Student: The site on this target, a transcobalamin-like C-terminal domain-containing protein from Bacilli, features a methionine in a loop. The binder is a nanobody.

Target sequence: MKKWLFLMSASATLVACGTEATETAESINQANDLIEVTINVAVDGETIEDGSITSNVEEDAVLFDVMEASFDVEDEDGFITAINGYEQDEDANKYWLFDLNGEMAPVGAQDLELSDGDVVDFNLEELE

Starting nanobody: QVQLQESGGGLVQAGGSLRLSCAASGTVSLLLYSGWYRQAPGKERELVASIDVRGSTDYADSVKGRFTISRDNAKNTVYLQMNSLKPEDTAVYYCAVNPYRSKGRTGDFDYWGQGTQVTVSS

Here is the predicted structure of the unmutated complex.
Amino acid sequence: MKKWLFLMSASATLVACGTEATETAESINQANDLIEVTINVAVDGETIEDGSITSNVEEDAVLFDVMEASFDVEDEDGFITAINGYEQDEDANKYWLFDLNGEMAPVGAQDLELSDGDVVDFNLEELE
Amino acid sequence: QVQLQESGGGLVQAGGSLRLSCAASGTVSLLLYSGWYRQAPGKERELVASIDVRGSTDYADSVKGRFTISRDNAKNTVYLQMNSLKPEDTAVYYCAVNPYRSKGRTGDFDYWGQGTQVTVSS
């Protein structure tokens, strides 16, 4: 029966045990000024493989440092030029930009301190 | 860190046109926000036009339909096309940019040019 077979697969809820262990370790770390942030990475508006994460970081963590910890990032003087092998292309007028909470970034990634619940959307996009 | 070079000012007859240019160089990859401000003698500096990296523009009411702001991302250059010039457009015009900041409606731009004189004679 579907429900019974799922229950036996979910009884191998080693995922749940792993989830509990993960939550326990995460809870211990979160007891001390951690914030939750969401980062999405897209190319031409399409989220890339492994491009959407939710991360628990220290209060006032800098976006650039979080990006380096989470993705394969290349930069020039703190300006991100590639994420996970997707490179900007100045000849094609395509650049990495990001939005913070649905609005165009107020500062560069190197200067942005994150707050709890922040949603950051990176997109490799063709500019006007 | 960032240097701005303004050009294109000068003396012009009423009804004429000028095009101002502002080229940014130095430690700059992309201009997030750019604007043109002006200051006439005895007046406060005022925003004339602004443009963001995605091409969204804003204009002072006094110049709408006559002035056009634009940019060339590859050259990190911002332009102000000024048509149908009037004597009241006479001022020193300043380029301002922010490679890292939100739109600077209040003059909170990090970098300013030295200014270029525009004089419109009757």
């Amino acid at each position: 029966m579907k429900k019974w077979l799922f229950l036996m697969s979910a009884s191998a809820t080693l995922v749940a045990c792993g989830t509990e262990a993960t939550e326990t370790a995460e809870s211990i770390n979160q007891a001390n000024d951690l914030i939750e942030v969401t980062i999405n990475v897209a190319v031409d508006g399409e989220t890339i493989e492994d491009g959407s994460i939710t991360s628990n970081v220290e209060e006032d963590a800098v976006l650039f440092d979080v990006m380096e910890a989470s993705f394969d990032v290349e930069d020039e003087d703190g300006f991100i030029t590639a994420i996970n092998g997707y490179e900007q292309d100045e000849d094609a007028n395509k650049y990495w930009l990001f939005d913070l909470n649905g609005e165009m970034a107020p500062v560069g990634a190197q200067d942005l301190e994150l707050s709890d619940g922040d949603v950051v959307d990176f997109n490799l996009e063709e500019l006007e | 860190q960032v240097q701005l070079q303004e050009s294109g000012g000068g003396l012009v007859q009423a009804g004429g046109s000028l095009r101002l240019s502002c080229a940014a160089s130095g430690t700059v990859s992309l201009l997030l926000y750019s604007g043109w401000y002006r200051q006439a003698p005895g007046k406060e500096r005022e925003l004339v036009a602004s443009i963001d990296v995605r091409g969204s523009t804003d204009y002072a009411d006094s110049v709408k339909g006559r002035f056009t702001i634009s940019r060339d991302n590859a050259k990190n250059t911002v332009y102000l096309q000024m048509n149908s010039l009037k004597p009241e457009d006479t001022a020193v015009y300043y380029c301002a940019v922010n490679p890292y900041r939100s739109k600077g409606r209040t003059g909170d731009f990090d970098y300013w040019g030295q200014g270029t004189q525009v004089t419109v004679s009757s």

How do they meet?

Tutor: That methionine, target Met104, touches binder Tyr33, Asp52 and Val53. Binder Arg54 forms salt bridges with target Asp99 and Glu125, while CDR3 hydrogen-bonds to the backbone of target Pro106, Val107 and Gly108. Numbering is sequential along each chain, not an antibody scheme. All structures and binding effects here are computed predictions, not experimental findings.

Student: Should Arg105 to Tyr and Thr106 to Tyr, in the binder's CDR3, go into affinity maturation?

Tutor: Yes, they are predicted to boost binding, making this the best design so far. Neither old residue has a steady contact. Both tyrosines lie against target Pro106 and Val107, and binder Tyr106 also touches target Ala105 and hydrogen-bonds to the loop's backbone. Rings plausibly suit this nonpolar surface, though the pose shifts and neither change is isolated.

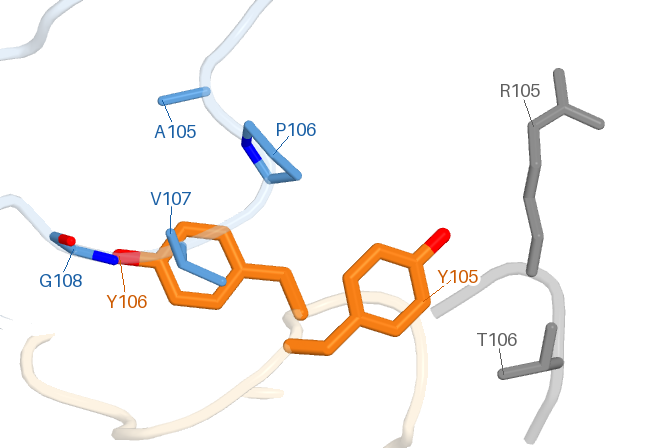
Arg105 to Tyr and Thr106 to Tyr beside target Ala105 to Gly108, the old binder overlaid on the new pose, with old side chains gray, new ones orange and target residues blue. Throughout, dashed lines are the polar contacts of just the one model drawn; only those that persist from model to model count as bonds in the text.

Student: What are Val53 to Ile in CDR2 and Tyr106 to Phe likely to do?

Tutor: The prediction is diminished binding, so both are dropped. Binder Ile53 trades target Met104 for Leu97, while binder Phe106 keeps none of the tyrosine's steady contacts. Losing that hold on the loop may matter, but either change could be responsible.

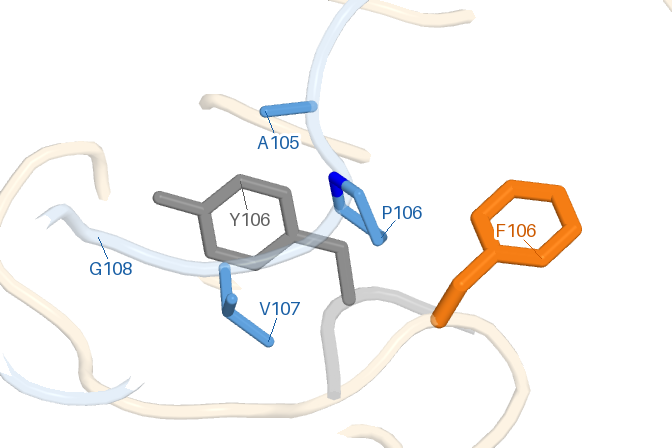
Tyr106 to Phe beside target Ala105, Pro106, Val107 and Gly108.

Student: Do Ser29 to Leu in CDR1, with Pro99 to Asp and Tyr100 to Ala in CDR3, improve or spoil binding?

Tutor: They improve predicted binding and are carried forward. Binder Leu29 reaches target Glu76, where serine had no steady contact, and binder position 99 has none either way. Binder Ala100 gives up target Gln88 and Tyr95 for Phe79. The pose shifts, bringing binder Leu30 against target Phe79, and Val53 and Arg54 against target Leu97. Removing the bulky ring may let these nonpolar surfaces meet.

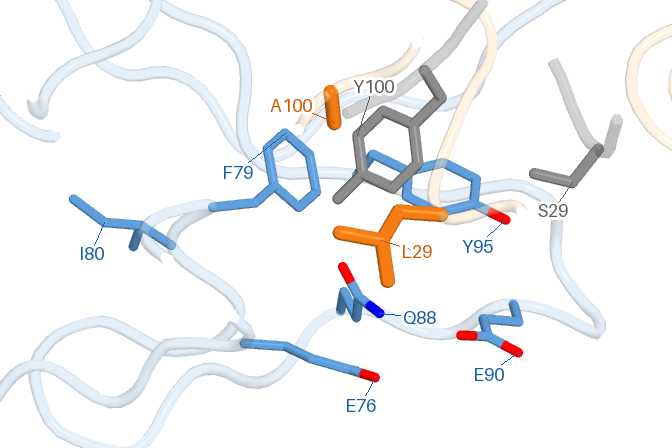
Tyr100 to Ala and Ser29 to Leu near target Glu76, Phe79, Gln88 and Tyr95.

Student: Do Gly104 to Arg and Tyr106 to Phe, both in CDR3, make the binder less effective?

Tutor: No, more effective in the model, and both stay. Binder Arg104, like the glycine, only grazes the target loop. Binder Phe106 keeps target Pro106 and adds Met104, a good nonpolar partner for a ring. Phenylalanine here also appeared in a weaker variant, so its value may depend on the pose or accompanying changes.

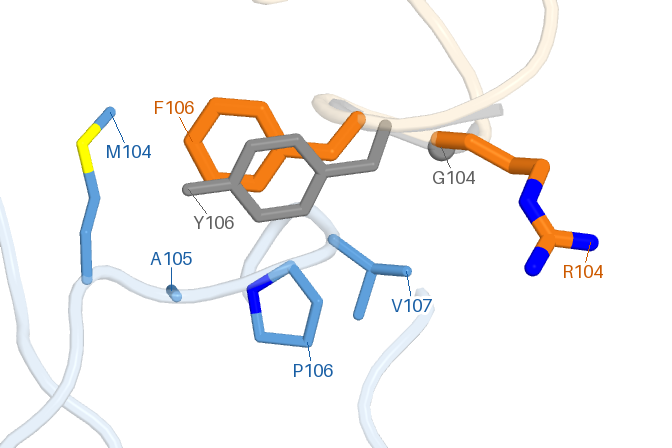
Tyr106 to Phe and Gly104 to Arg beside target Met104 to Val107.

Student: Is Tyr33 to Leu, in CDR1, worth including?

Tutor: It's optional, as predicted binding is about the same. The tyrosine no longer has a steady target contact, and leucine makes none. Tyr33 stays.

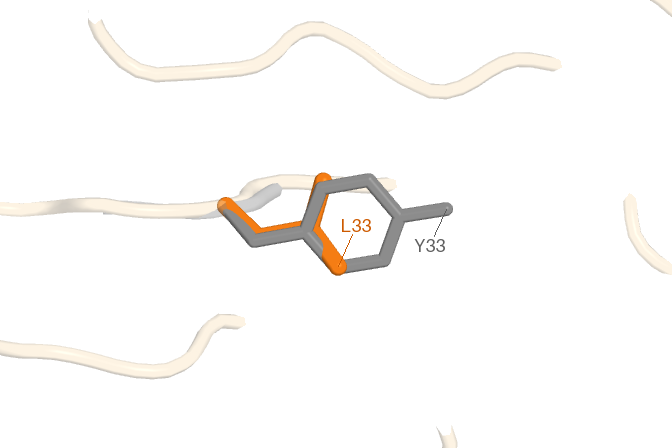
Tyr33 to Leu, with no target residue close enough to draw.

Student: What's the likely effect of Arg54 to Leu in CDR2 with Arg101 to Ala in CDR3?

Tutor: A large drop in predicted binding, so both arginines stay. Binder Leu54 touches target Met104 but cannot replace the salt bridges to target Asp99 and Glu125. Binder Ala101 loses the bridge to target Asp77, and neighboring nonpolar contacts go too. These acidic patches probably need positive partners.

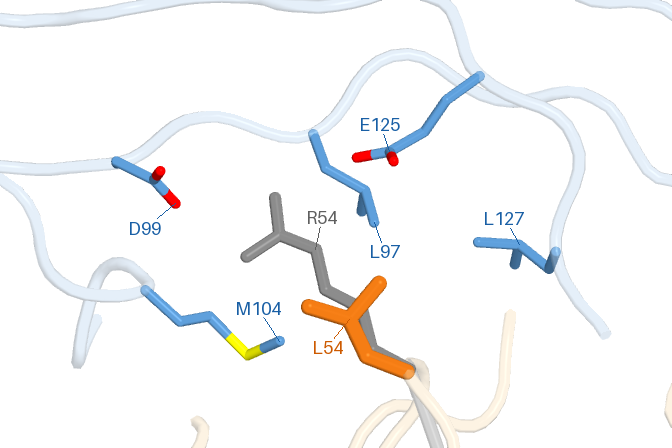
Arg54 to Leu among target Leu97, Asp99, Met104, Glu125 and Leu127.

Student: Do Leu30 to Ile in CDR1, with Lys103 to Gly and Phe106 to Arg in CDR3, help or hurt?

Tutor: They hurt predicted binding and are dropped. Binder Ile30 keeps target Phe79 and Tyr95 but loses Leu127. Binder Arg106 only brushes target Met104 and Pro106, where the ring sat snugly. Binder Gly103 gains a backbone hydrogen bond to target Gly108, but the lost nonpolar contact may outweigh it.

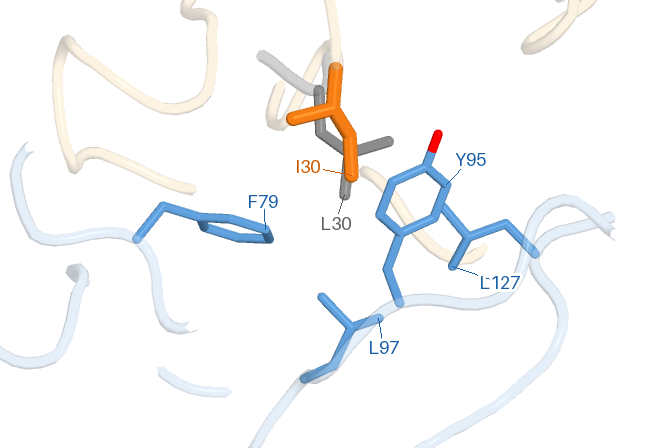
Leu30 to Ile among target Phe79, Tyr95, Leu97 and Leu127.

Student: Does Arg54 to Val alone make the binder less effective?

Tutor: Yes, far less in the model, so it is dropped. Like leucine, valine touches target Met104 and forfeits the bridges to Asp99 and Glu125. Binder Asn73, in the framework, also loses its hydrogen bond to target Asn93. This isolates position 54, where a long, positive side chain appears crucial.

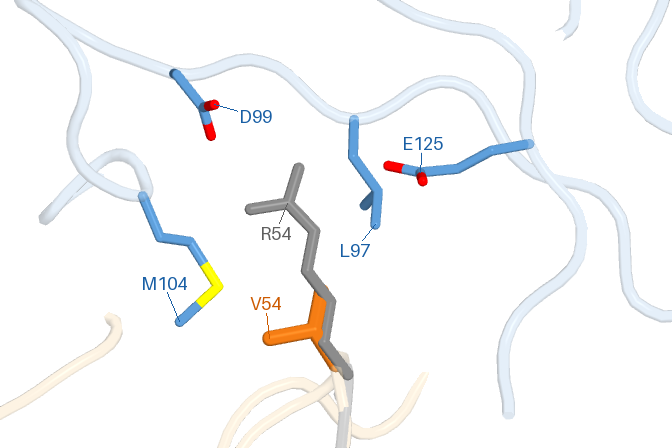
Arg54 to Val near target Leu97, Asp99, Met104 and Glu125.

Student: Should Leu29 to Glu, Arg101 to Gln and Tyr105 to Trp go forward?

Tutor: No, together they undermine predicted binding. Binder Trp105 reaches further than tyrosine, adding target Phe79 and Phe98. However, binder Gln101 loses the bridge to target Asp77, and binder Glu29, despite hydrogen-bonding to target Gln88, puts negative charge near target Glu76 and Glu90. Poorer charge matching could mask any benefit from tryptophan.

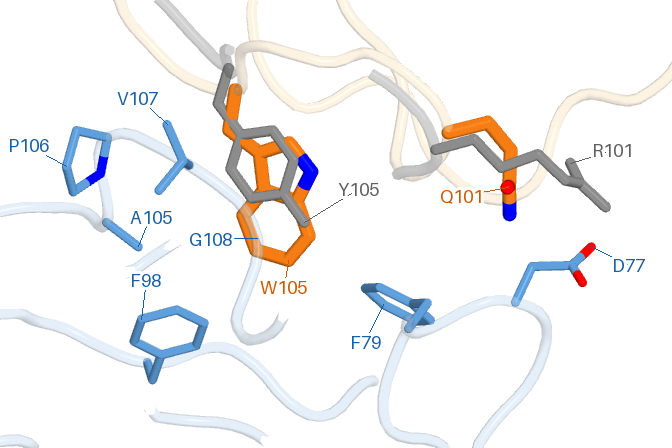
Tyr105 to Trp and Arg101 to Gln near target Asp77, Phe79, Phe98 and Ala105 to Gly108.

Student: What might Arg101 to Tyr, Lys103 to Gly and Arg104 to Gly do?

Tutor: They are expected to diminish binding, so none stays. Binder Tyr101 swaps the salt bridge to target Asp77 for a hydrogen bond to target Glu76. The glycines skim the target as their predecessors did, and binder Leu29, Leu30 and Asn73 lose contacts. Lost positive charge or a floppier CDR3 could explain it.

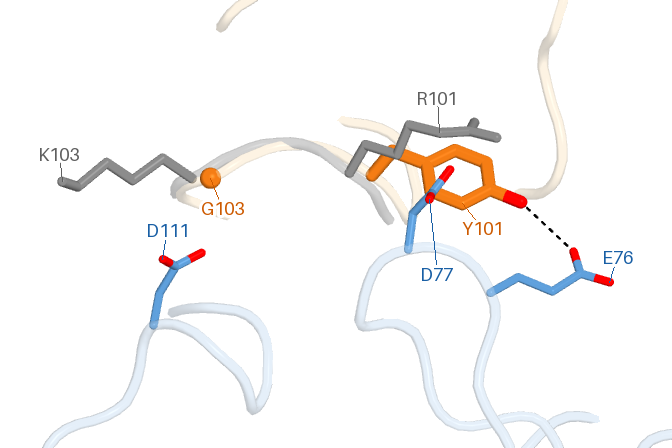
Arg101 to Tyr and Lys103 to Gly near target Glu76, Asp77 and Asp111.

Student: Does Leu32 to Ile, in CDR1, tend to improve or spoil binding?

Tutor: It improves predicted binding, giving the best design so far. Both side chains only graze target Leu97 and Met104, so the contacts don't explain the gain.

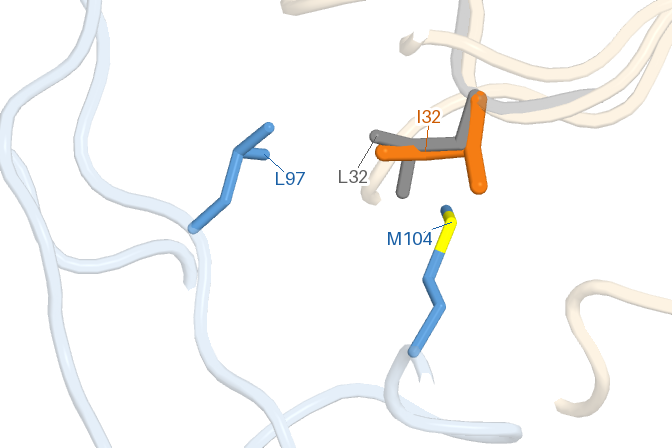
Leu32 to Ile near target Leu97 and Met104.

Student: Do Arg104 to Tyr and Tyr105 to Leu weaken the binder?

Tutor: Yes, in the prediction, and both are dropped. Binder Tyr104 gains firmer contact with target Val107. Binder Leu105 keeps the backbone hydrogen bond to target Pro106 but no longer reaches Gly108, perhaps covering too little of the loop. A salt bridge that binder Lys103 makes with target Asp111 in the best design so far also disappears.

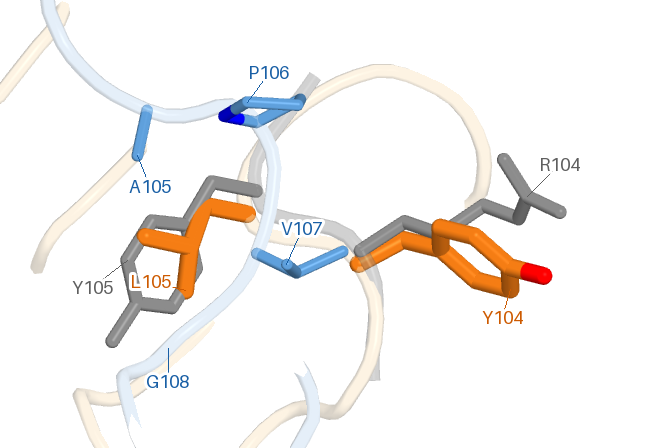
Tyr105 to Leu and Arg104 to Tyr beside target Ala105 to Gly108.

Student: Does Tyr105 to Thr belong in the maturation round?

Tutor: No, it undermines predicted binding. Threonine keeps the backbone bond to target Pro106 and adds a hydrogen bond to target Ala105's backbone, but loses Val107 and Gly108. Binder Lys103's bridge goes again. An extra hydrogen bond apparently cannot replace the ring's broad contact.

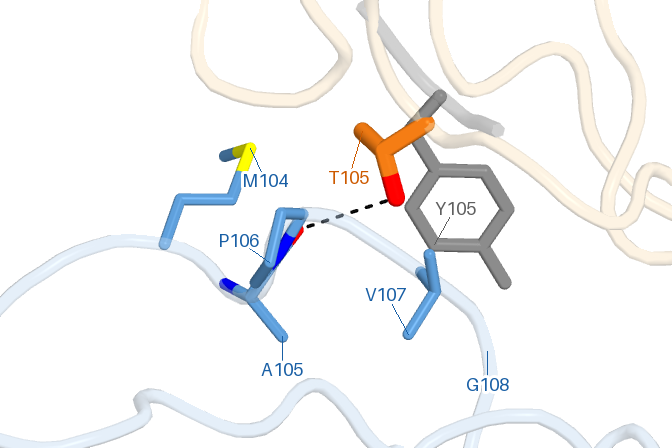
Tyr105 to Thr beside target Met104 to Gly108.

Student: What are Asp52 to Ser in CDR2 and Tyr105 to Arg likely to do?

Tutor: They sharply diminish predicted binding and are dropped. Binder Ser52 still touches target Met104. Binder Arg105 keeps the backbone bond and contact with target Pro106 and Val107, but loses Gly108. Charge may suit this nonpolar loop poorly, though the contacts don't explain so large a drop, and serine could contribute.

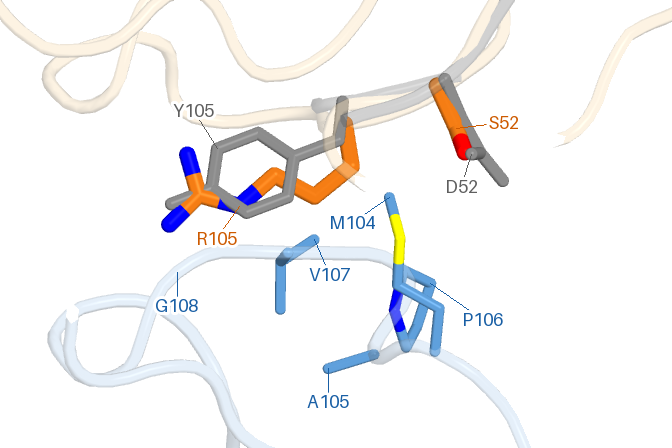
Tyr105 to Arg and Asp52 to Ser near target Met104 to Gly108.

Student: Does Tyr105 to Gln improve or spoil things?

Tutor: It spoils predicted binding badly, so tyrosine stays. Glutamine still touches target Pro106, but loses Val107, Gly108 and the backbone hydrogen bond, and binder Lys103's bridge goes. Threonine and leucine kept that backbone bond, which may be why their variants suffered less.

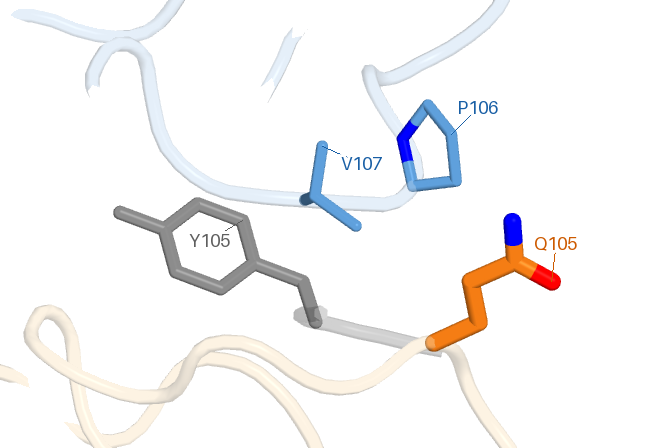
Tyr105 to Gln beside target Pro106 and Val107, with the old binder overlaid on the new pose.

Student: Do Leu29 to Gln and Ile32 to Leu make the binder less effective?

Tutor: Yes, the model has it weaker, so neither stays. Binder Gln29 replaces leucine's contact against target Glu76 with a hydrogen bond to its backbone. Binder Leu32 remains at the fringe, but it undoes an earlier gain, so glutamine need not be the cause.

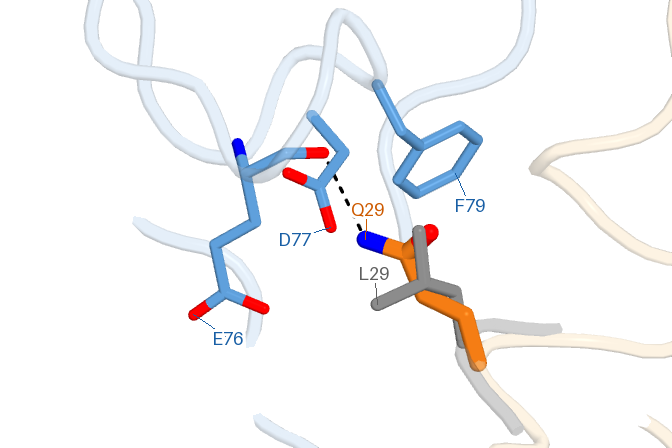
Leu29 to Gln near target Glu76, Asp77 and Phe79.

Student: Should Ile32 to Leu with Tyr105 to Leu go forward?

Tutor: No, predicted binding falls. Binder Leu32 stops grazing target Met104. Binder Leu105 keeps its backbone bond but trades target Val107 and Gly108 for Met104, which binder Phe106 loses. Binder Lys103's bridge also goes. Both the missing ring and the reversal at position 32 could contribute.

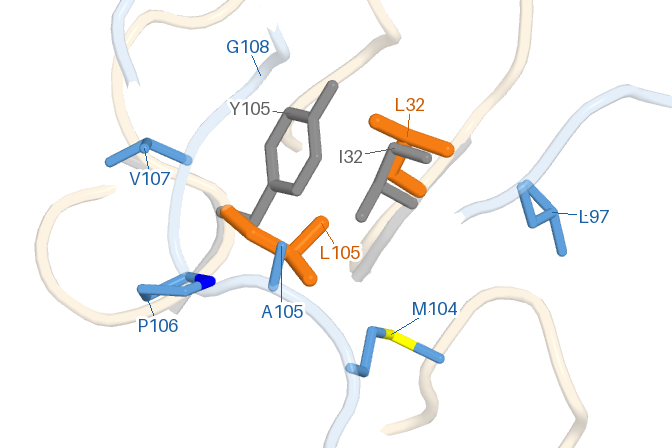
Tyr105 to Leu and Ile32 to Leu near target Leu97 and Met104 to Gly108.

Student: What's Lys103 to Asp likely to do?

Tutor: Little or nothing, by the prediction, so lysine stays. Aspartate loses the salt bridge to target Asp111 and only skims it and Val107. That bridge therefore seems dispensable, and its loss probably doesn't explain the results at binder position 105.

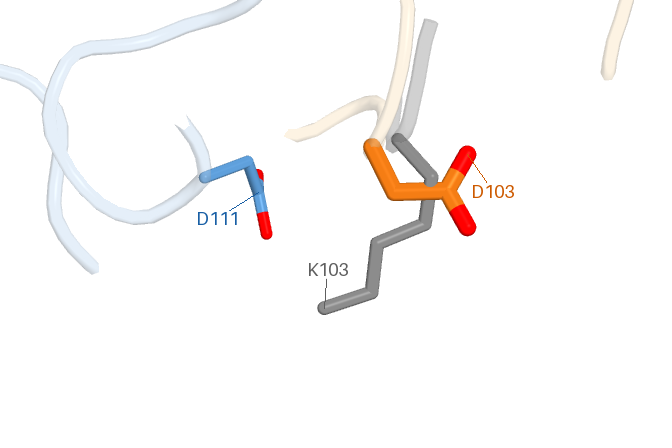
Lys103 to Asp near target Asp111.

Student: Which design is best overall?

Tutor: The one carrying Ser29 to Leu, Leu32 to Ile, Pro99 to Asp, Tyr100 to Ala, Gly104 to Arg, Arg105 to Tyr and Thr106 to Phe. It is predicted to bind far better than the start, with a confidently modelled interface.

Final sequence: QVQLQESGGGLVQAGGSLRLSCAASGTVLLLIYSGWYRQAPGKERELVASIDVRGSTDYADSVKGRFTISRDNAKNTVYLQMNSLKPEDTAVYYCAVNDARSKRYFGDFDYWGQGTQVTVSS

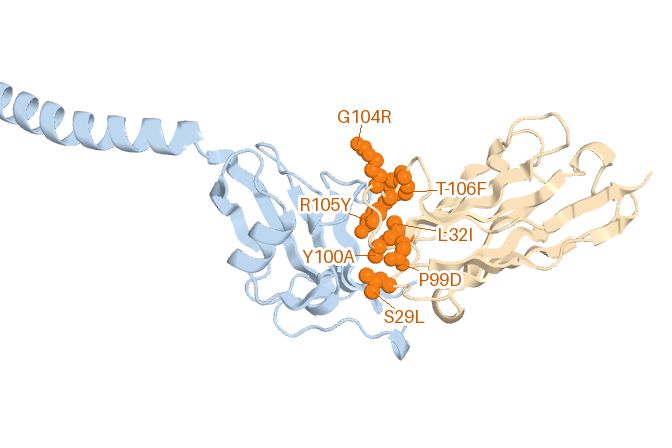
The final complex, with the target pale blue, the binder pale orange and side chains that differ from the start as orange spheres.

Student: So what does this target want from a binder?

Tutor: The predictions most clearly favor binder Arg54 bridging target Asp99 and Glu125, and binder Tyr105 lying across target Pro106, Val107 and Gly108 with a backbone hydrogen bond. They also prefer isoleucine at binder position 32, for unclear reasons.

Evidence from combined changes favors binder Arg101 against target Asp77, binder Phe106 against target Met104 and Pro106, and a small Ala100 beside target Phe79. Nonpolar Leu30 and Val53 on the binder cover the target's Phe79, Tyr95, Leu97 and Leu127, while binder Leu29 rests against target Glu76. Binder positions 33 and 103 look tolerant.

The predictions argue against uncharged, nonpolar replacements for Arg54, small or nonaromatic side chains at binder position 105 and, more tentatively, negative charge near target Glu76 and Glu90.